The target was the GlcG protein.

Target sequence: MQTTLNLGEAEARLAIDACVHALKTRGKAGVVAVGDSHGELLALWRTDGCALPPIVIAQNKVYTAARVRGPSGDLGRAAQIDGSDVHYHGDARYVGWDGGAPVIYNGQCIGAVAVSGLSGVEDLEIAHIGITAILNSLDA

Starting binder: EKPKFERARIWYDELAKRYYLFLYTKRGTMLAVYVFDENGELLEGQLIYPVDLDGESPKEIFDRYFEEFLEERR

In silico complex, binder last:
Amino acid sequence: MQTTLNLGEAEARLAIDACVHALKTRGKAGVVAVGDSHGELLALWRTDGCALPPIVIAQNKVYTAARVRGPSGDLGRAAQIDGSDVHYHGDARYVGWDGGAPVIYNGQCIGAVAVSGLSGVEDLEIAHIGITAILNSLDA
Amino acid sequence: EKPKFERARIWYDELAKRYYLFLYTKRGTMLAVYVFDENGELLEGQLIYPVDLDGESPKEIFDRYFEEFLEERR
């Protein structure tokens, strides 16, 4: 018997709101995804003006970050260095692009947040703003 | 061996009333995020990877990059 600590809908809403505000403050359009500790989707938000590919890409970044417990872009960089391929996991939902990161609480991965639609650096920065909003809500 | 950061960026979140200091390697790997209040005081930090700050505190790094941040907002 095992239990897992996971983000809920309230934490997902906090991350969505923080990330969407950050997107608007930067004058950008994007997709924000939030997942639980397994990388399964809790919330998805697309701002107006965003292209279509980010819809799936943001979800795949969440999936990847939660499953490997690390930034999605680092998985892609590691694969390139090793002469490997992210898809050797045997799962098409893995992606090696920056913009997804796990939510680590007391040393545990309890979910993930991702952004897609901007540069990889900006996507990841905004994802971390969402993660910070979640973590602050848990320390109250 | 802990990597040194090569780049930093500051961003202000008007919703949270917080400054974020993001530290990166030369290749663009994010190493750490530090959060500061509106007075520039450190609230928290998250290490994504161990990072060598080269003897500086997060506050000292924030202050060093803050002038560039202010110039960009003008």

Every structure and binding effect described here was computed, and none was measured.

The first mutant, p.Gln46Ile, was predicted to bind far better than the starting design. On the binder's fourth strand, Gln46 had only grazed the target's His128, Ile131 and Leu135, whereas isoleucine packed against Leu135. A branched, nonpolar side chain probably suited that greasy spot better than a polar amide. This mutant became the running best.

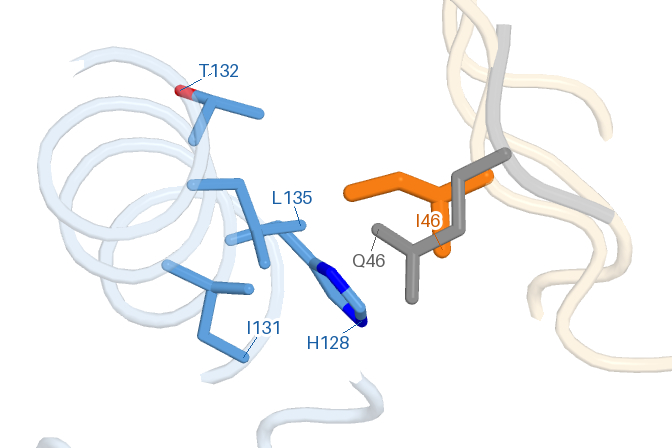
Binder replacement p.Gln46Ile near target His128, Ile131, Thr132 and Leu135, with the old side chain gray, the new one orange and target residues blue. Throughout, dashed lines are the polar contacts of just the one model drawn; only those that persist from model to model count as bonds in the text.

With p.Phe22Ile/p.Ile46Leu, the binder was expected to fall far short of the running best. Phe22, on the second strand, had rested against the target's Glu125, and Ile46 against its Leu135. The mutant could not be placed reliably on the target, leaving no new contacts to inspect and no way to divide the blame.

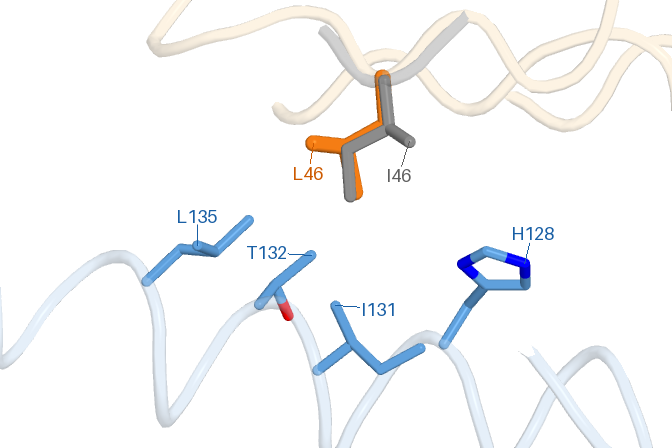
Binder p.Ile46Leu, overlaid on the earlier pose, near target His128, Ile131, Thr132 and Leu135.

For p.Met30Leu/p.Ile48Pro, the predicted binding outlook was strongly negative. Both positions lay in binder loops, Met30 against the target's Leu124, Glu125 and His128, and Ile48 against its Pro71 and His128. No dependable complex emerged. Leucine has less reach than methionine and proline constrains the backbone, so either could have upset the fit.

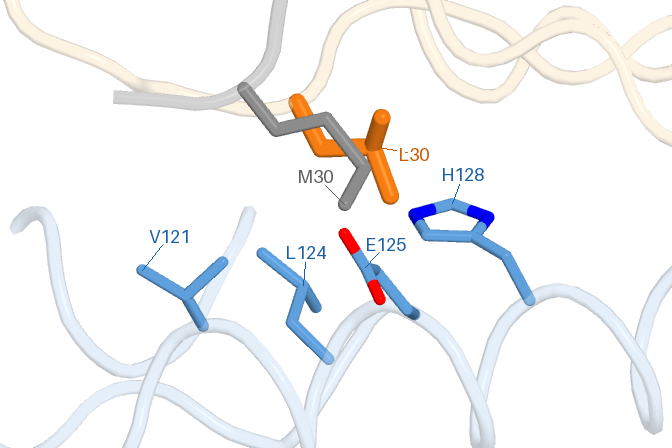
Binder p.Met30Leu near target Val121, Leu124, Glu125 and His128.

Next, p.Arg9His/p.Trp11Val made predicted binding deteriorate sharply. On the binder's first strand, Arg9 had formed a salt bridge with the target's Glu125, despite sitting near the like charge of its Arg26, while Trp11 had leaned on target Thr25 and Arg26. The new pose was uncertain, but giving up both a dependable positive charge and a broad ring was a plausible cause.

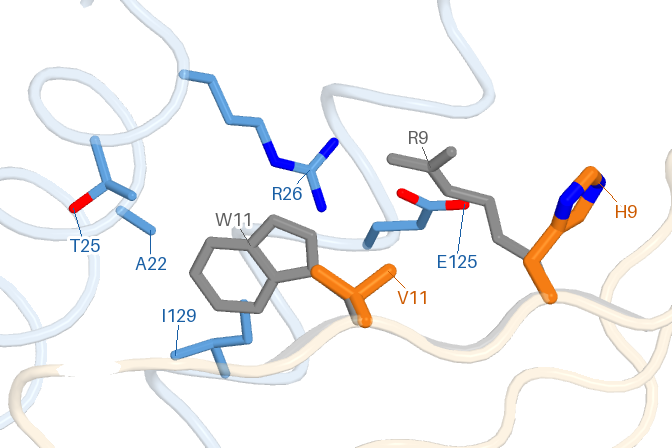
Binder p.Arg9His/p.Trp11Val, overlaid on the earlier pose, near target Ala22, Thr25, Arg26, Glu125 and Ile129.

A binder carrying p.Glu44Asn/p.Tyr49Ser was expected to trail the running best by a wide margin. Position 44, on the fourth strand, only skimmed the target before and after. The loop residue Tyr49 had packed against target Pro71 and hydrogen-bonded to Asp74, while serine kept no steady contact. That loss seemed the likelier explanation, even though the binder's Tyr24 gained packing with target Glu125.

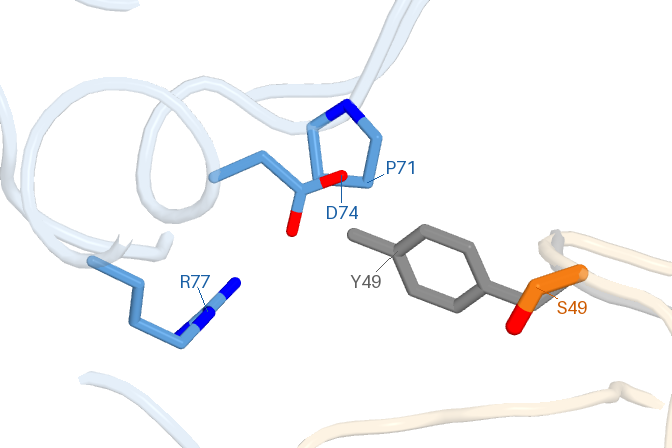
Binder p.Tyr49Ser near target Pro71, Asp74 and Arg77.

The computed outlook for p.Arg9Asn/p.Tyr20Ile/p.Val33Ser was much poorer binding. Asn9 lost the salt bridge to target Glu125. On the second strand, Ile20 kept tyrosine's packing with target Ile129 but lost its packing and hydrogen bond with Thr132. On the third, Ser33 traded valine's packing against target His128 for a hydrogen bond. New contacts from binder Ile46 to target Thr132, and from binder Tyr49 to target Asp74, evidently did not compensate.

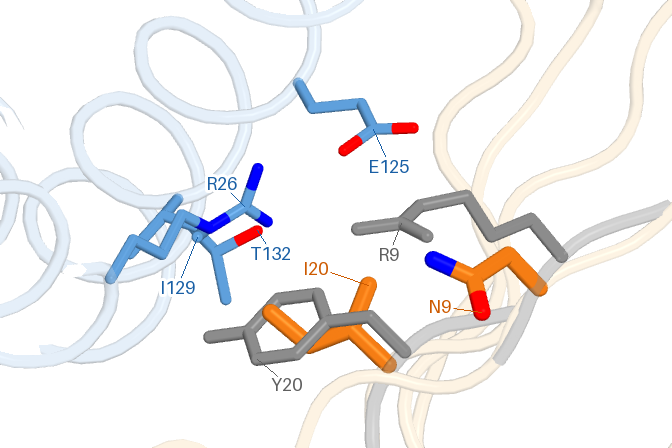
Binder p.Arg9Asn/p.Tyr20Ile near target Arg26, Glu125, Ile129 and Thr132.

With p.Ile46Met, modelled binding declined relative to the running best. Where isoleucine had packed against the target's Leu135, methionine merely brushed His128, Ile131, Thr132 and Leu135. Like the original glutamine, it is long and flexible, which suggested that compact shape mattered here as well as hydrophobicity.

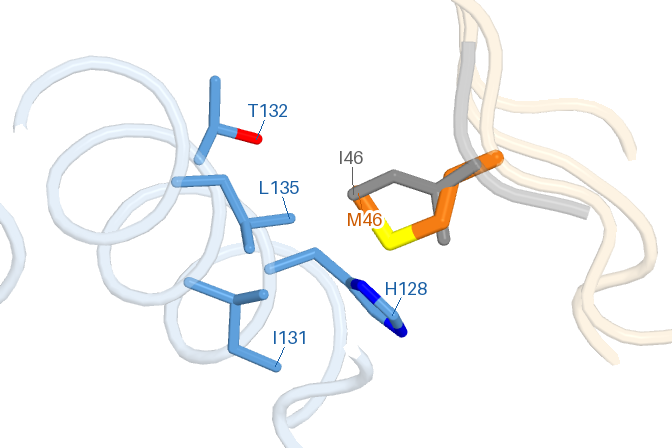
Binder p.Ile46Met near target His128, Ile131, Thr132 and Leu135.

Given p.Trp11Phe, the binder was predicted to underperform the running best. Phenylalanine kept tryptophan's packing against the target's Thr25 and Arg26 and also met Ile129, so the contacts did not explain the decline. Tryptophan's larger face may simply have covered this surface better.

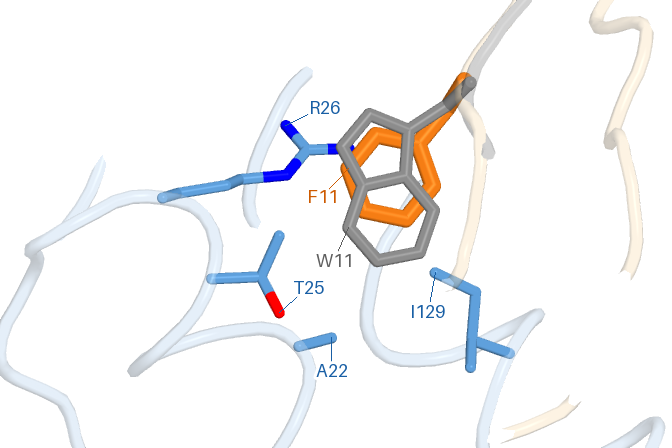
Binder p.Trp11Phe near target Ala22, Thr25, Arg26 and Ile129.

Predicted binding for p.Leu15Tyr/p.Val35Ala/p.Ile48Met was far weaker. The binder's loop residue Leu15 had rested on target His21, Val35 on the third strand had grazed target Thr132, and Ile48 had lain against target Pro71 and His128. With these scattered sites reshaped together and no trustworthy pose, the cause stayed open.

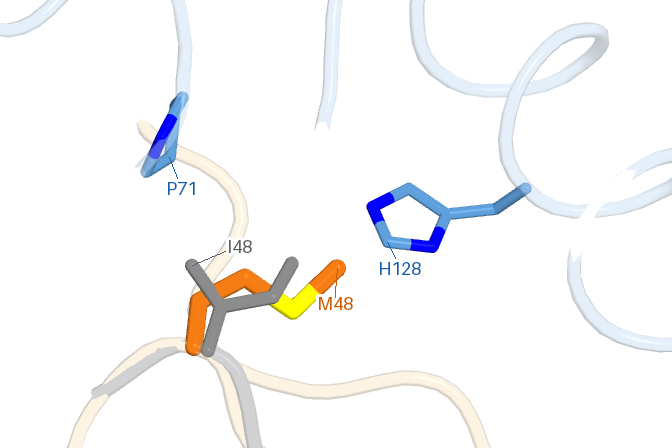
Binder p.Ile48Met, overlaid on the earlier pose, near target Pro71 and His128.

On its own, p.Ile48Val caused a steep drop in predicted binding. Valine is just a methyl group short of the isoleucine that had touched the target's Pro71 and His128, yet the complex could no longer be modelled with confidence. The contacts gave no clear reason for so large an effect.

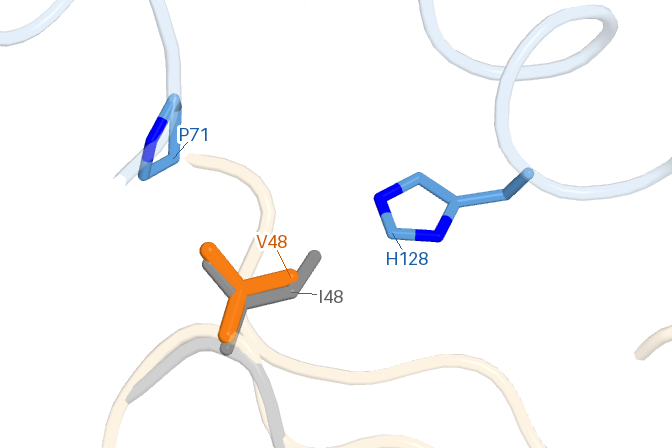
Binder p.Ile48Val, overlaid on the earlier pose, near target Pro71 and His128.

With p.Arg9Leu/p.Trp11Tyr included, the binder was expected to lag far behind the running best. Leucine could not reproduce Arg9's salt bridge to target Glu125, and tyrosine offered a smaller ring than Trp11 had laid against target Thr25 and Arg26. Either might have contributed, and no reliable pose was available to separate them.

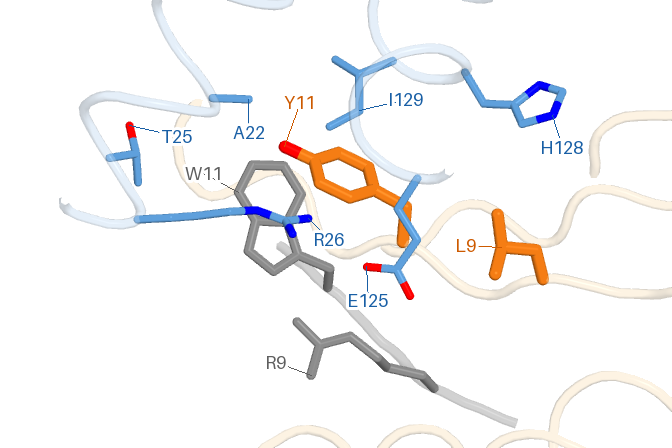
Binder p.Arg9Leu/p.Trp11Tyr near target Ala22, Thr25, Arg26, Glu125, His128 and Ile129.

The modelled binding outlook for p.Tyr20Thr/p.Met30Phe was very unfavorable, and its placement on the target was uncertain. Threonine removed the ring that had covered the target's Ile129 and Thr132. Phenylalanine put a rigid ring where pliable methionine had fitted against target Leu124, Glu125 and His128. Too little bulk at one site or awkward bulk at the other could have been responsible.

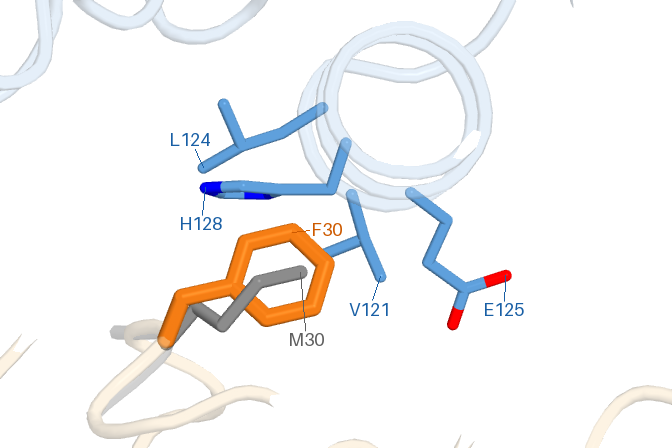
Binder p.Met30Phe near target Val121, Leu124, Glu125 and His128.

With p.Ala16Gln/p.Tyr20Phe/p.Gly45Lys, predicted binding improved greatly over the running best. Ala16, in a binder loop, had made no lasting contact. Glutamine reached the target, hydrogen-bonding to the backbone of Ile129 and Ala133 and to Asn136, and packing against Thr132 and Ala133. Phe20 lost tyrosine's hydrogen bond to target Thr132 but kept its packing there and with Ile129. Position 45, on the fourth strand, stayed clear of the target, and binder Ile46 lost its packing with target Leu135. Gln16, whose amide can both donate and accept hydrogen bonds, looked the likeliest contributor, though it was never tested alone. All three replacements entered the running best.

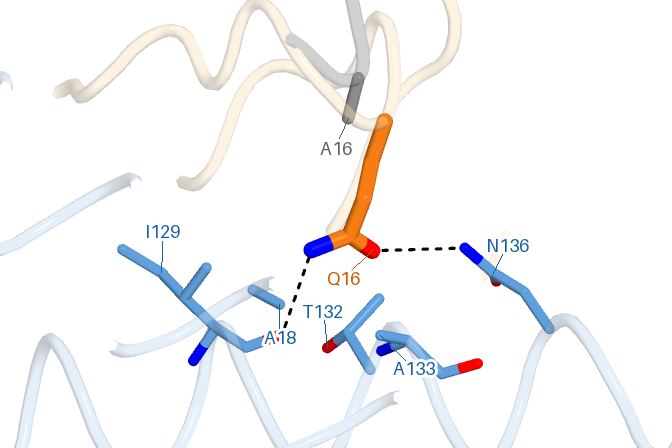
Binder p.Ala16Gln near target Ala18, Ile129, Thr132, Ala133 and Asn136.

A binder with p.Arg9Pro/p.Arg18Met/p.Glu44Trp was predicted to do far worse than the running best, and it had no convincing pose. Proline removed the salt bridge to target Glu125 and may have distorted the first strand. Arg18, on the second strand, had lightly touched target Asn136. Glu44 had sat near the like charge of target Asp139, but any relief from removing that repulsion was hidden in the overall loss.

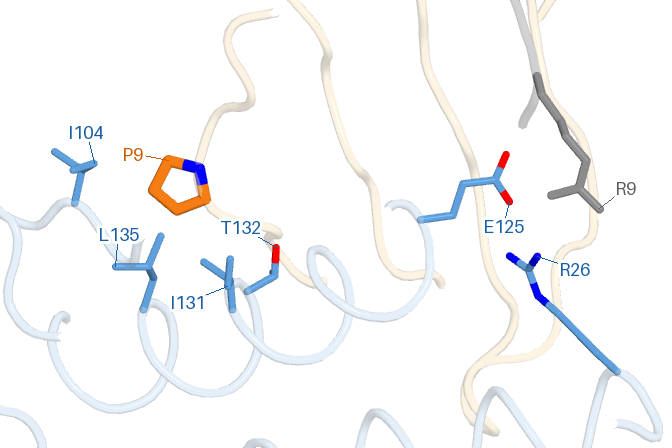
Binder p.Arg9Pro, overlaid on the earlier pose, near target Arg26, Ile104, Glu125, Ile131, Thr132 and Leu135.

For p.Ile48Thr, the predicted binding outlook was about neutral, and isoleucine stayed. Threonine kept the packing against the target's Pro71 and let go of His128. Since similarly sized valine had fared so badly, size alone could not explain this position. The intervening replacements may have made the binder more tolerant.

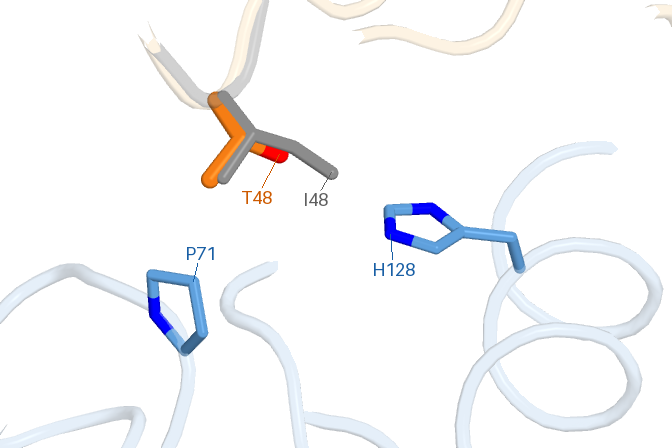
Binder p.Ile48Thr near target Pro71 and His128.

After p.Glu14Asp/p.Tyr24Pro, computed binding fell well below the running best, with no reliable pose. The loop residue Glu14 had only skimmed target His21. Tyr24, on the second strand, had packed against target Val121 and Glu125 and hydrogen-bonded to the latter. Proline was the stronger suspect, since it lacks both the aromatic ring and the backbone NH used in strand pairing.

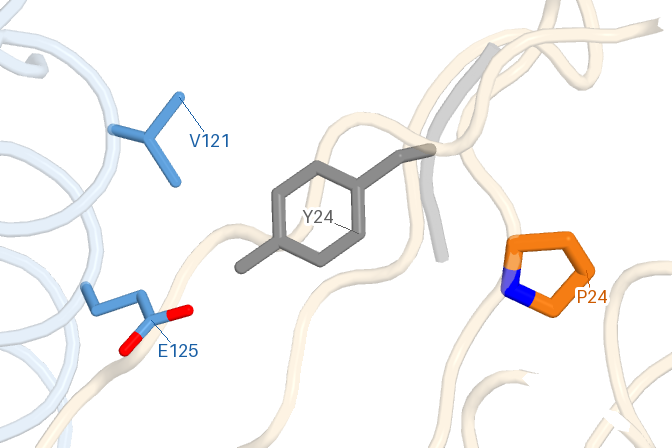
Binder p.Tyr24Pro, overlaid on the earlier pose, near target Val121 and Glu125.

With p.Glu44Arg/p.Phe66Tyr, the binder was expected to outbind the running best. Arginine turned the like-charge pairing with target Asp139 into a salt bridge, hydrogen-bonded to Asn136 and packed against Leu135. Position 66, in the binder's helix, had no steady target contact in either form. The charge reversal was therefore the probable source of the gain, though it was not isolated. Both replacements were carried forward.

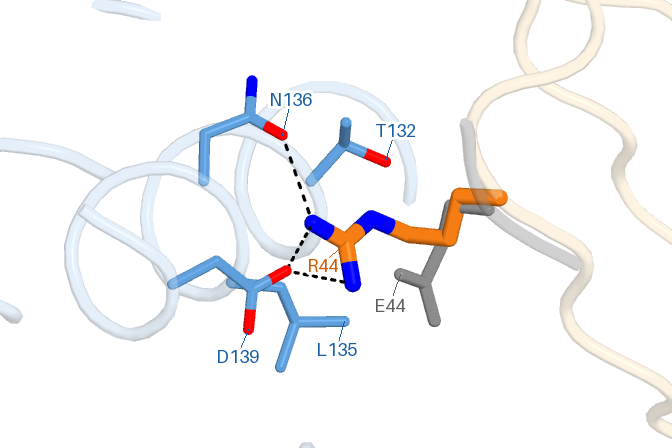
Binder p.Glu44Arg near target Thr132, Leu135, Asn136 and Asp139.

The predicted outlook for p.Arg18Ser was far weaker binding, with the complex left uncertain. Arg18's faint contact with the target's Asn136 did not account for this. Its charge, or support for the binder's own fold, might have mattered instead.

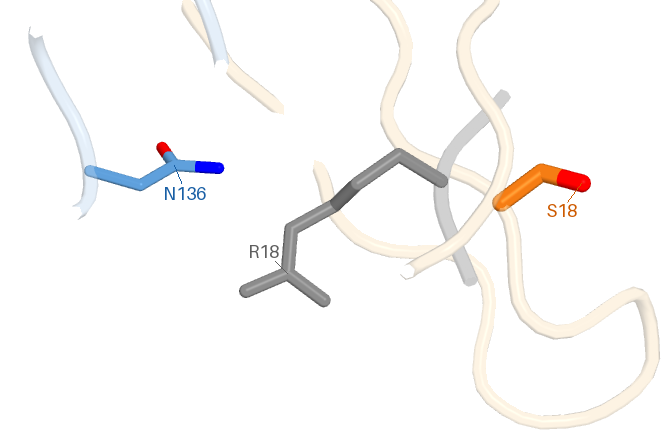
Binder p.Arg18Ser, overlaid on the earlier pose, near target Asn136.

With p.Phe22Leu/p.Val33Arg/p.Arg44Lys, predicted binding worsened drastically and no credible pose remained. Leucine removed the ring beside target Glu125, and arginine put a long, charged side chain where valine had fitted against target His128. Lysine kept the charge suited to target Asp139 but might not have matched Arg44's contacts with Leu135 and Asn136. Their effects could not be separated.

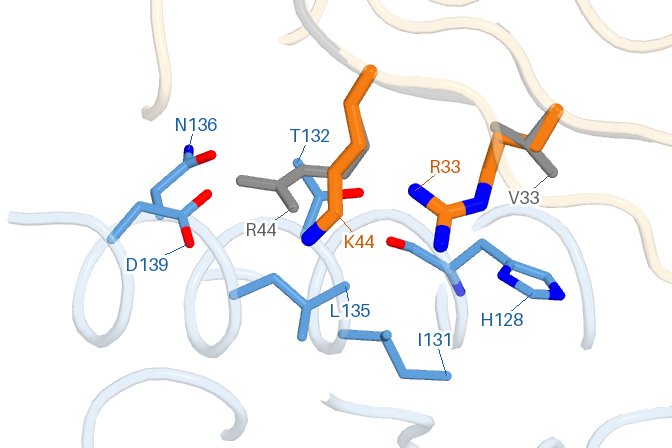
Binder p.Val33Arg/p.Arg44Lys, overlaid on the earlier pose, near target His128, Ile131, Thr132, Leu135, Asn136 and Asp139.

The best design overall carried p.Ala16Gln/p.Tyr20Phe/p.Glu44Arg/p.Gly45Lys/p.Gln46Ile/p.Phe66Tyr. Its interface was modelled with confidence, and it was predicted to bind far better than the start.

Final binder: EKPKFERARIWYDELQKRYFLFLYTKRGTMLAVYVFDENGELLRKILIYPVDLDGESPKEIFDRYYEEFLEERR

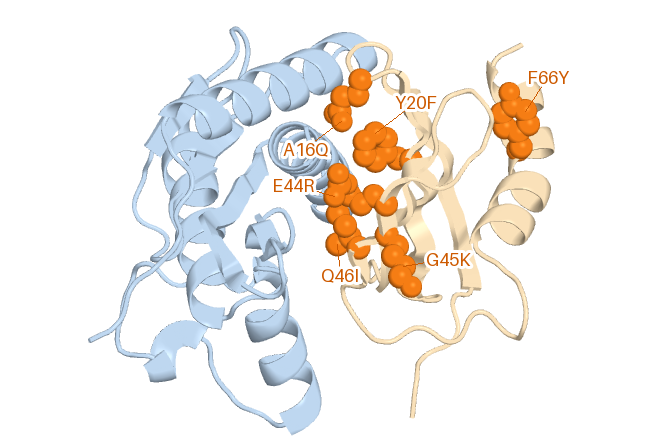
The whole final complex, with the target pale blue, the binder pale orange and side chains that differ from the start as orange spheres.

The predictions favored a binder that covered the target's helical surface from Val121 to Asp139, with arginines at binder positions 9 and 44 meeting target Glu125 and Asp139, and glutamine at 16 hydrogen-bonding around target Ile129 and Asn136. Packing came from the binder's aromatic Phe20, Phe22 and Tyr24, flexible Met30 and small, nonpolar Val33. At the edges, the favored design placed Trp11 against target Thr25 and Arg26, Leu15 against His21, Ile48 against Pro71, and Tyr49 within hydrogen-bonding reach of Asp74 and Arg77.

Single replacements gave the firmest evidence, favoring tryptophan at binder position 11, arginine at 18 and isoleucine at 46, although Ile46's packing with target Leu135 did not persist. Position 48 gave mixed results. Less directly, the predictions argued against an acidic side chain facing target Asp139, losing the positive charge beside target Glu125, prolines in the binder's strands, and trading its interface rings for small side chains.